Interviewer: The target is a nuclease from Pseudomonadota, with this sequence: MYKWLAVVTALAAALGYSNDKIQWLKLGGEVIERVSSGKSGAWQGVLTDLMSAAGIGQQEAASERRNAAKQSTYSGRVTRVSDGDTLQVTDQHGRKHKIRMAYIDAPELQQSYGARSRDNLKAAADGAKVKVRVFDIDRYNREVAQVSKGATDLNLMQIRDGAAWHYTSYAKKQQSKTAYADYAAAQTQAQKARAGLWRGKNPQAPWDYRREKNGNTGSQNSDGSKPWFGLW

The starting minibinder is: DLSNFTIDDRNELIFDLRIMARLLERAHARNGGGAAITRRQLRALRAIRADLRRERRRFARGYPDPRLLRNFDRVDRLLEVAIARPVR

Computed backbone of the complex, before any changes:
Amino acid sequence: MYKWLAVVTALAAALGYSNDKIQWLKLGGEVIERVSSGKSGAWQGVLTDLMSAAGIGQQEAASERRNAAKQSTYSGRVTRVSDGDTLQVTDQHGRKHKIRMAYIDAPELQQSYGARSRDNLKAAADGAKVKVRVFDIDRYNREVAQVSKGATDLNLMQIRDGAAWHYTSYAKKQQSKTAYADYAAAQTQAQKARAGLWRGKNPQAPWDYRREKNGNTGSQNSDGSKPWFGLW
Amino acid sequence: DLSNFTIDDRNELIFDLRIMARLLERAHARNGGGAAITRRQLRALRAIRADLRRERRRFARGYPDPRLLRNFDRVDRLLEVAIARPVR
Repeated sequence: MYKWLAVVTALAAALGYSNDKIQWLKLGGEVIERVSSGKSGAWQGVLTDLMSAAGIGQQEAASERRNAAKQSTYSGRVTRVSDGDTLQVTDQHGRKHKIRMAYIDAPELQQSYGARSRDNLKAAADGAKVKVRVFDIDRYNREVAQVSKGATDLNLMQIRDGAAWHYTSYAKKQQSKTAYADYAAAQTQAQKARAGLWRGKNPQAPWDYRREKNGNTGSQNSDGSKPWFGLW
Repeated sequence: DLSNFTIDDRNELIFDLRIMARLLERAHARNGGGAAITRRQLRALRAIRADLRRERRRFARGYPDPRLLRNFDRVDRLLEVAIARPVR
């Protein structure tokens, strides 16, 4: 199994690029593995040296890094709304995408307000042309994404309408500071207005609902390092 | 498994794939587009291509990001060109 720095290094060696740094990285496989487990700092120094050895200038490398950071986006039509945070988009090539709407958590279908949350999304989204901005793929092979209908952020709409919760445990780690503030403010306003699910007395969060179901049917690993995807 | 593969990991992988493409392009240009390679180099390039094709299939199933897959495909096409060079 290759680490991606090791693959880049092996390619450089196979193409006949040479300097002392490329050769020792290949010979020090354990060092490469330890360095490659880090996110960026150690990798940037090694990659910078490899690129310099190959004659790739800093301006060119910076351009490639900016390009790499672009989000994956595509357009399509909503062809199914499964619940208040889950839908299917069929793209312009006919491919079906399972979408988990990022940074929100809707009541489960069998939970209080669950069907109404789905119907709120369906009323806005079903059959609509949308733009999908993908952030991640979860363990269920769903695209974790923001879904927009024109200028309307449908993820935010579900919060604003009291049809979903801002999923802060994940959002703290991944959502931009500006978007986090917008989603948090939308939830506060929905609560104050008693919109949607906030009309109920003491509405239960979906993650608490799921925990009670899991506690009644089986135990989870107590290790606190669980992926956030497992909370769905 | 790709369950812990984040957007930051995706961005770093796309960057690595784009650097691989640049290495292949510069090697092609430096060698006048047809310089011979050793059998050891050919074997290494074929092994790298096979591994990248396996990873492409894994990502297509578990993390089907269109930009990521396009970058895998670009590197594969450039490797095809590199592997087609004469052997010395």

All structures and binding effects discussed here are computed, not measured.

The first candidate edits the binder with D16H, L24I and D51Y. What happens?

Designer: Predicted affinity rises, making this the incumbent. Binder Asp51 has no steady partner, whereas Tyr51 lies against target Trp4 and Val7. His16 keeps the aspartate's contacts with target Trp4 and Val8 and adds Leu47, while Ile24 still meets target Leu11 and Leu15. Replacing two acids with rings plausibly suits this hydrophobic surface, though no single edit can take the credit.

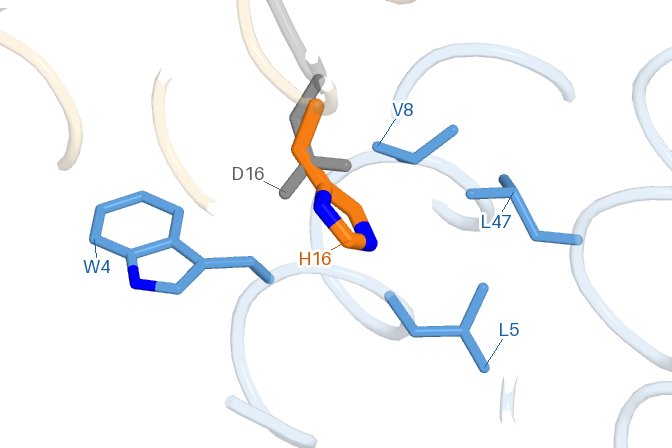
D16H beside target Trp4, Leu5, Val8 and Leu47, with the old side chain gray, the new one orange and target residues blue. Only one of the repeated predictions is pictured each time, with dashes for its possible hydrogen bonds; the description keeps to bonds found in a majority of the models.

Interviewer: What about I14L, I19G and R67S?

Designer: Predicted affinity falls sharply, so the incumbent stays. In the binder's first helix, Leu14 loses target Ala68 and Gly19 hardly reaches target Met51. In its third, Ser67 gives up the arginine's hydrogen bonds to the backbone of target Asn67 and Lys70. Glycine may also destabilize its helix.

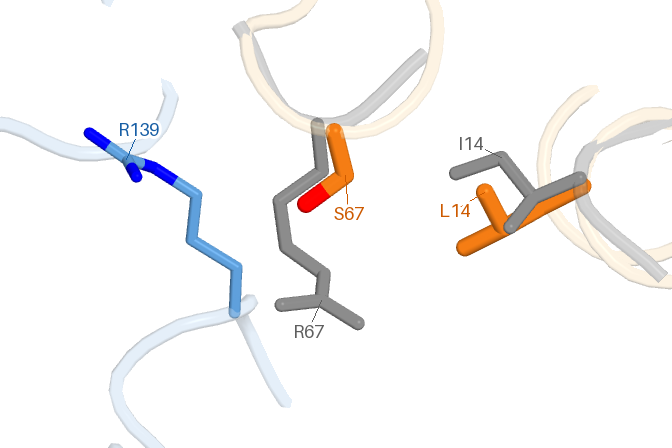
R67S and I14L with target Arg139, the old binder overlaid on the new pose.

Interviewer: And R10W with E12Q?

Designer: The pair is expected to hurt and is dropped. Binder Arg10 donates hydrogen bonds to the backbone of target Ala68 and Lys70; tryptophan instead rests on target Ile137, and the pose shifts. Neutral Gln12 cannot keep the glutamate's salt bridge to target Arg65.

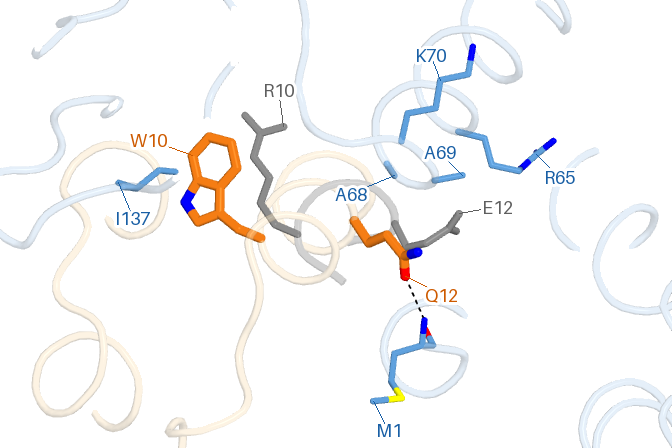
R10W and E12Q with target Met1, Arg65, Ala68, Lys70 and Ile137.

Interviewer: How do D8E and R70E fare?

Designer: Predicted binding is improved, and both edits carry forward. Neither position steadily touches the target before or after, so direct contacts don't explain it. Elsewhere, binder Arg10, Arg61 and Tyr63 gain hydrogen bonds with target Ser72, Asn141 and Asp136, respectively, which suggests an indirect effect.

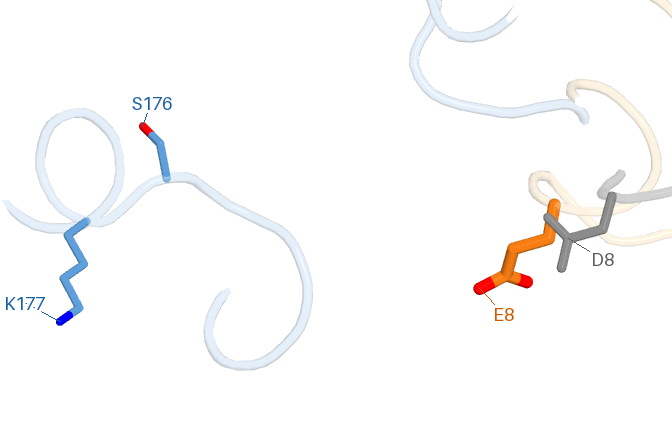
D8E with target Ser176 and Lys177.

Interviewer: What comes of R18N and P66K?

Designer: Predicted binding is reduced, and neither is kept. Binder Arg18 forms a salt bridge with target Glu64 and a hydrogen bond with target Asn67; the shorter, neutral asparagine only hydrogen-bonds to Glu64. Lys66 loses the proline's seat against target Ser72, Tyr74 and Glu143.

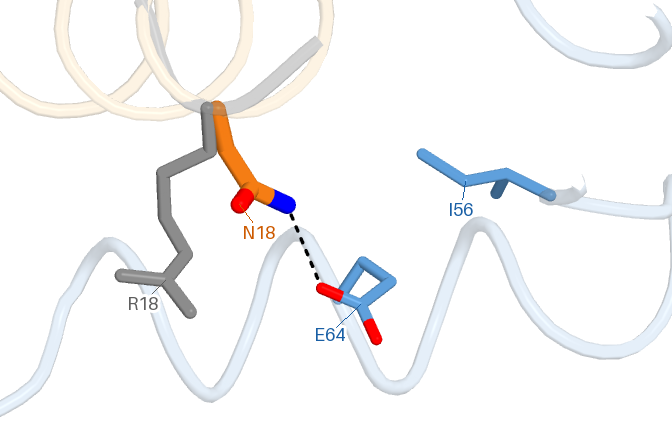
R18N with target Ile56 and Glu64, the old binder overlaid on the new pose.

Interviewer: Suppose the edits are F15A and R67E?

Designer: They are expected to reduce affinity greatly, so the incumbent holds. Binder Phe15 spans target Leu47, Met51, Glu64 and Arg65, of which alanine reaches only Arg65. Glu67 cannot donate hydrogen bonds to backbone carbonyls as arginine does, and merely grazes target Asn67 and Ala68.

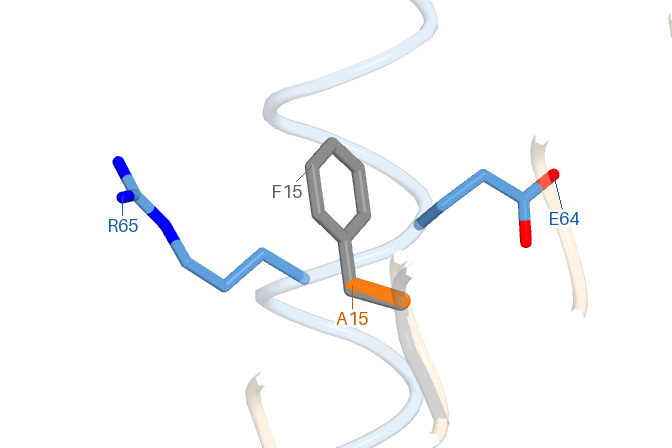
F15A with target Glu64 and Arg65, the old binder overlaid on the new pose.

Interviewer: What does the candidate with R22Y, D65Q and R67Q do?

Designer: Predicted affinity falls steeply, and it is set aside. Binder Tyr22 trades salt bridges with target Glu60 and Glu64 for a hydrogen bond to Glu60 and contact with Ile56. In the binder's loop, Gln65 loses the hydrogen bond to target Ser72. Gln67 leans on target Gln71 without the arginine's hydrogen bonds.

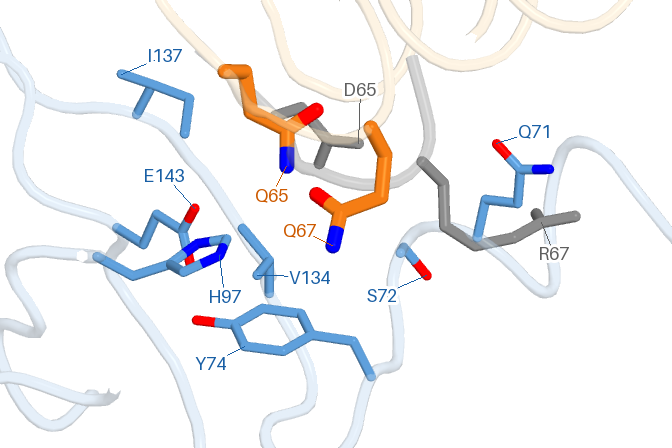
R67Q and D65Q with target Gln71, Ser72, Ile137 and Glu143.

Interviewer: And D9G with L52Y?

Designer: Predicted binding is essentially unchanged, so the incumbent remains. Binder position 9 has no steady contact either way. Tyr52, in the second helix, meets target Val7 where leucine meets Trp4. Binder Leu13 and Met20 lose some hydrophobic contacts, so this patch seems to tolerate rearrangement.

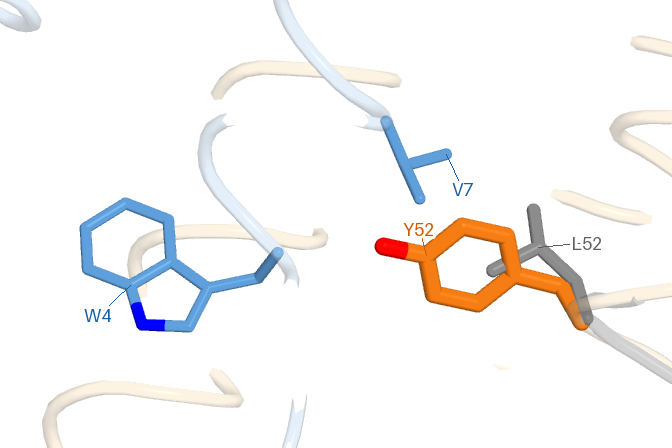
L52Y with target Trp4 and Val7.

Interviewer: How about I14H, Y51R and R61Q?

Designer: Together they are expected to hurt, and none is retained. Binder His14 adds a hydrogen bond to the backbone of target Ala68. However, Arg51 loses target Trp4 while keeping Val7, and Gln61 loses the backbone hydrogen bond with target Asn141. Those losses may outweigh the gain.

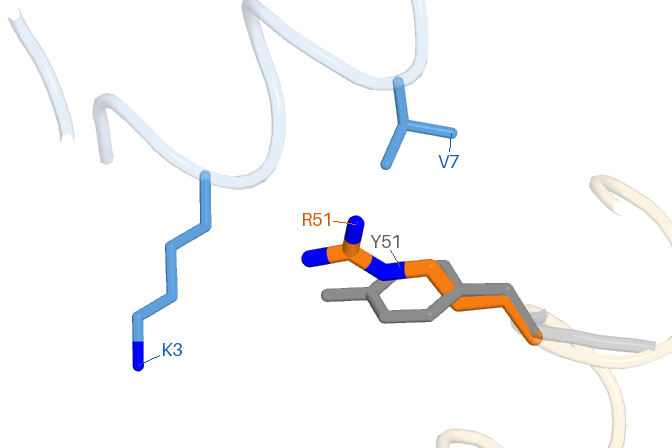
Y51R with target Lys3 and Val7, the old binder overlaid on the new pose.

Interviewer: What follows from F15I and A27F?

Designer: Predicted binding is greatly reduced, leaving the incumbent in place. Binder Ile15, like alanine earlier, retains only target Arg65, suggesting that this site needs the ring's reach as well as hydrophobicity. Phe27 keeps target Leu15 and adds a backbone hydrogen bond with Tyr17, but its effect cannot be separated.

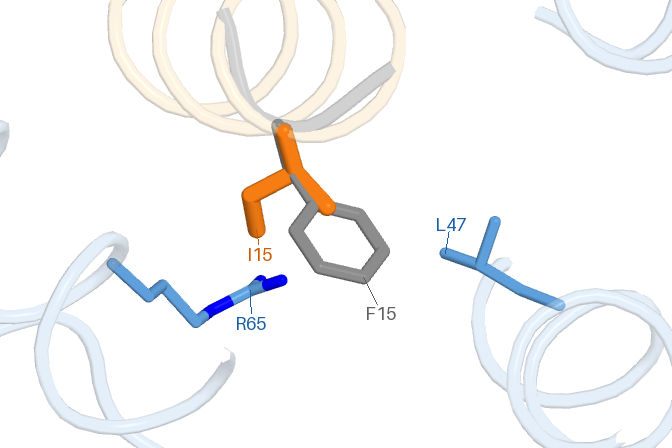
F15I with target Leu47 and Arg65, the old binder overlaid on the new pose.

Interviewer: What about R26M, R58W and D65H?

Designer: Predicted affinity falls, so these are discarded. Binder Met26 still touches target Ile56 but lacks the arginine's salt bridge to Glu60 and hydrogen bond to the Gly55 backbone. His65 loses the bond to target Ser72. Trp58 removes a positive charge near target Lys3, but any relief appears insufficient.

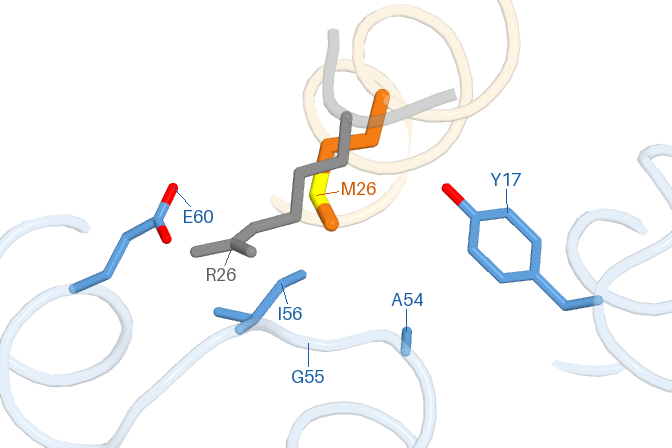
R26M with target Gly55, Ile56 and Glu60.

Interviewer: And R30V with R67T?

Designer: This candidate is expected to reduce affinity and goes no further. Binder Arg30 touches target Tyr17 and hydrogen-bonds to the Ala54 backbone; valine does neither. Thr67 only brushes target Gln71, probably being too short to reach the arginine's partners.

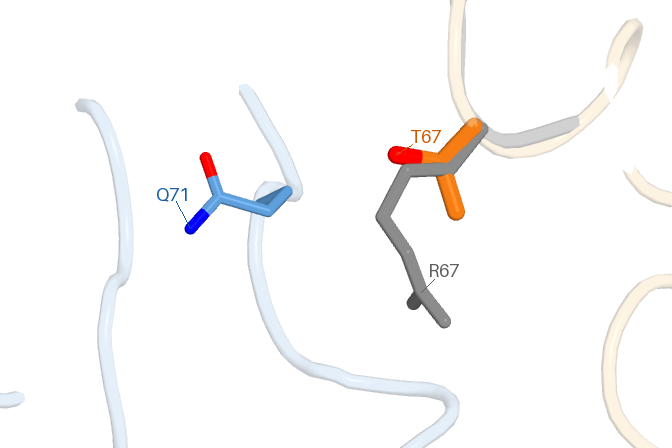
R67T with target Gln71, the old binder overlaid on the new pose.

Interviewer: Where do L42A, Y51D and R67Q lead?

Designer: Predicted binding is reduced, and the incumbent stands. Binder position 42 has no steady contact in either form. Restoring Asp51 removes the ring from target Trp4 and Val7, while Gln67 keeps a hydrogen bond to the backbone of target Asn67 but loses Lys70 and Ser72.

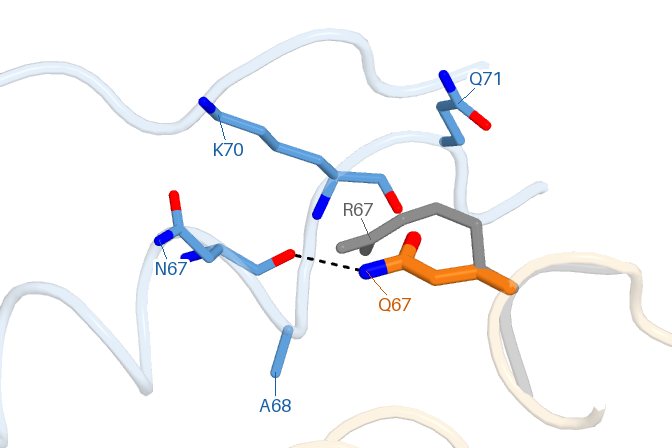
R67Q with target Asn67, Ala68, Lys70 and Gln71, the old binder overlaid on the new pose.

Interviewer: What happens with R22W and Y51F?

Designer: Predicted affinity stays about level, and neither is adopted. Binder Phe51 covers target Trp4 and Val7 as tyrosine does, hinting that the hydroxyl is dispensable. Trp22 gives up the salt bridges to target Glu60 and Glu64 but settles against Gly55 and Ile56, which may compensate.

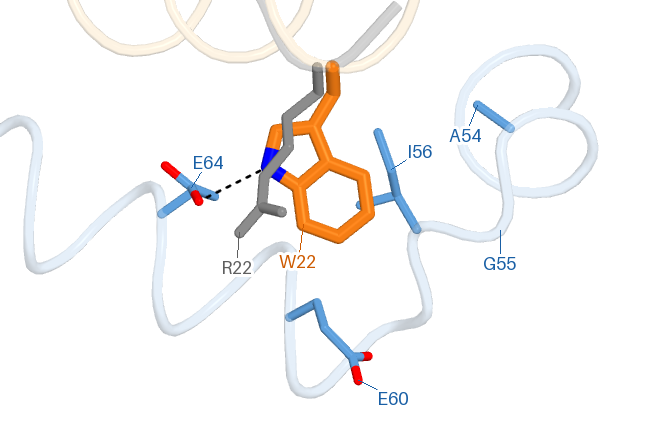
R22W with target Gly55, Ile56, Glu60 and Glu64.

Interviewer: How do I24A and E80R fare?

Designer: They are expected to enhance affinity, giving a new incumbent. Binder Ile24 contacts target Leu11 and Leu15, whereas alanine only skims Leu15. Meanwhile, binder Leu23 gains target Ala12 and binder Leu79 gains target Leu11, so the smaller side chain may let others settle closer. Position 80 has no steady contact either way, though its charge reversal could contribute.

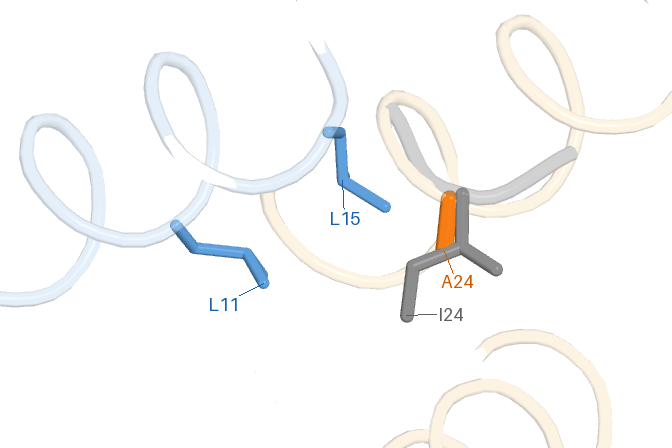
I24A with target Leu11 and Leu15.

Interviewer: And A24I with E70R?

Designer: Predicted affinity falls, so the binder keeps Ala24 and Glu70. Ile24 regains target Leu11, but the new contacts of binder Leu23 and Leu79 disappear, consistent with crowding. Arg70 scarcely reaches target Thr73, yet it also undoes an earlier edit and may share the blame.

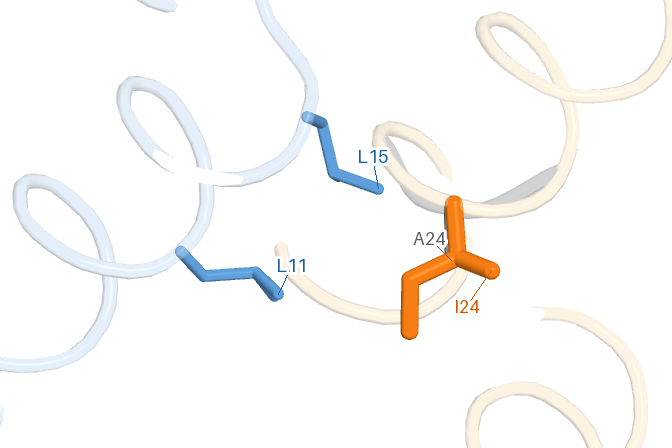
A24I with target Leu11 and Leu15.

Interviewer: Which design is best overall?

Designer: The incumbent carrying D8E, D16H, L24A, D51Y, R70E and E80R, whose predicted binding is greatly improved over the start. Its sequence is: DLSNFTIEDRNELIFHLRIMARLAERAHARNGGGAAITRRQLRALRAIRAYLRRERRRFARGYPDPRLLENFDRVDRLLRVAIARPVR

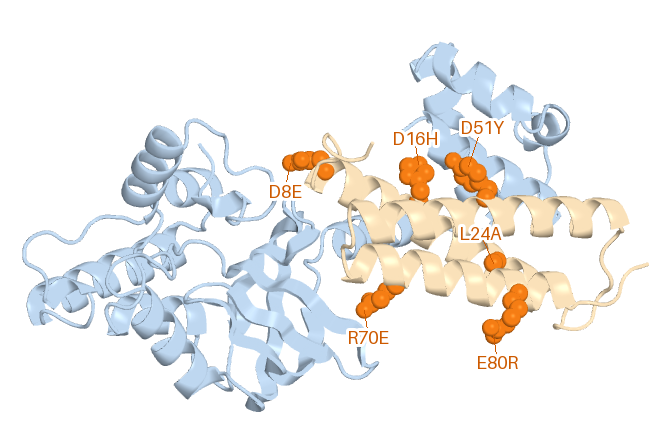
The final complex, with the target pale blue, the binder pale orange and side chains that differ from the start as orange spheres.

Interviewer: What does this target want from a binder?

Designer: The predictions favor hydrophobic cover for the target helix from Trp4 to Leu15, supplied by binder residues including Met20, Leu23, Ile48 and Leu79. Beside them, they favor tyrosine or phenylalanine at 51, histidine over aspartate at 16, and a small residue at 24. Binder Phe15 and Ile19 cover target Leu47 and Met51.

They also favor long hydrogen-bond donors: binder Arg10 and Arg67 for the target stretch from Asn67 to Ser72, and binder Arg18 and Arg26 for target Glu64 and Glu60. Binder position 22 seems to accept arginine or tryptophan. Binder Glu12 pairs with target Arg65, while binder Asp65 and Pro66 sit against target Ser72.

The edits to avoid are shrinking binder Phe15 and replacing binder Arg67, since every candidate doing either has lower predicted affinity. Because edits always come in groups, each preference for a single position remains an inference.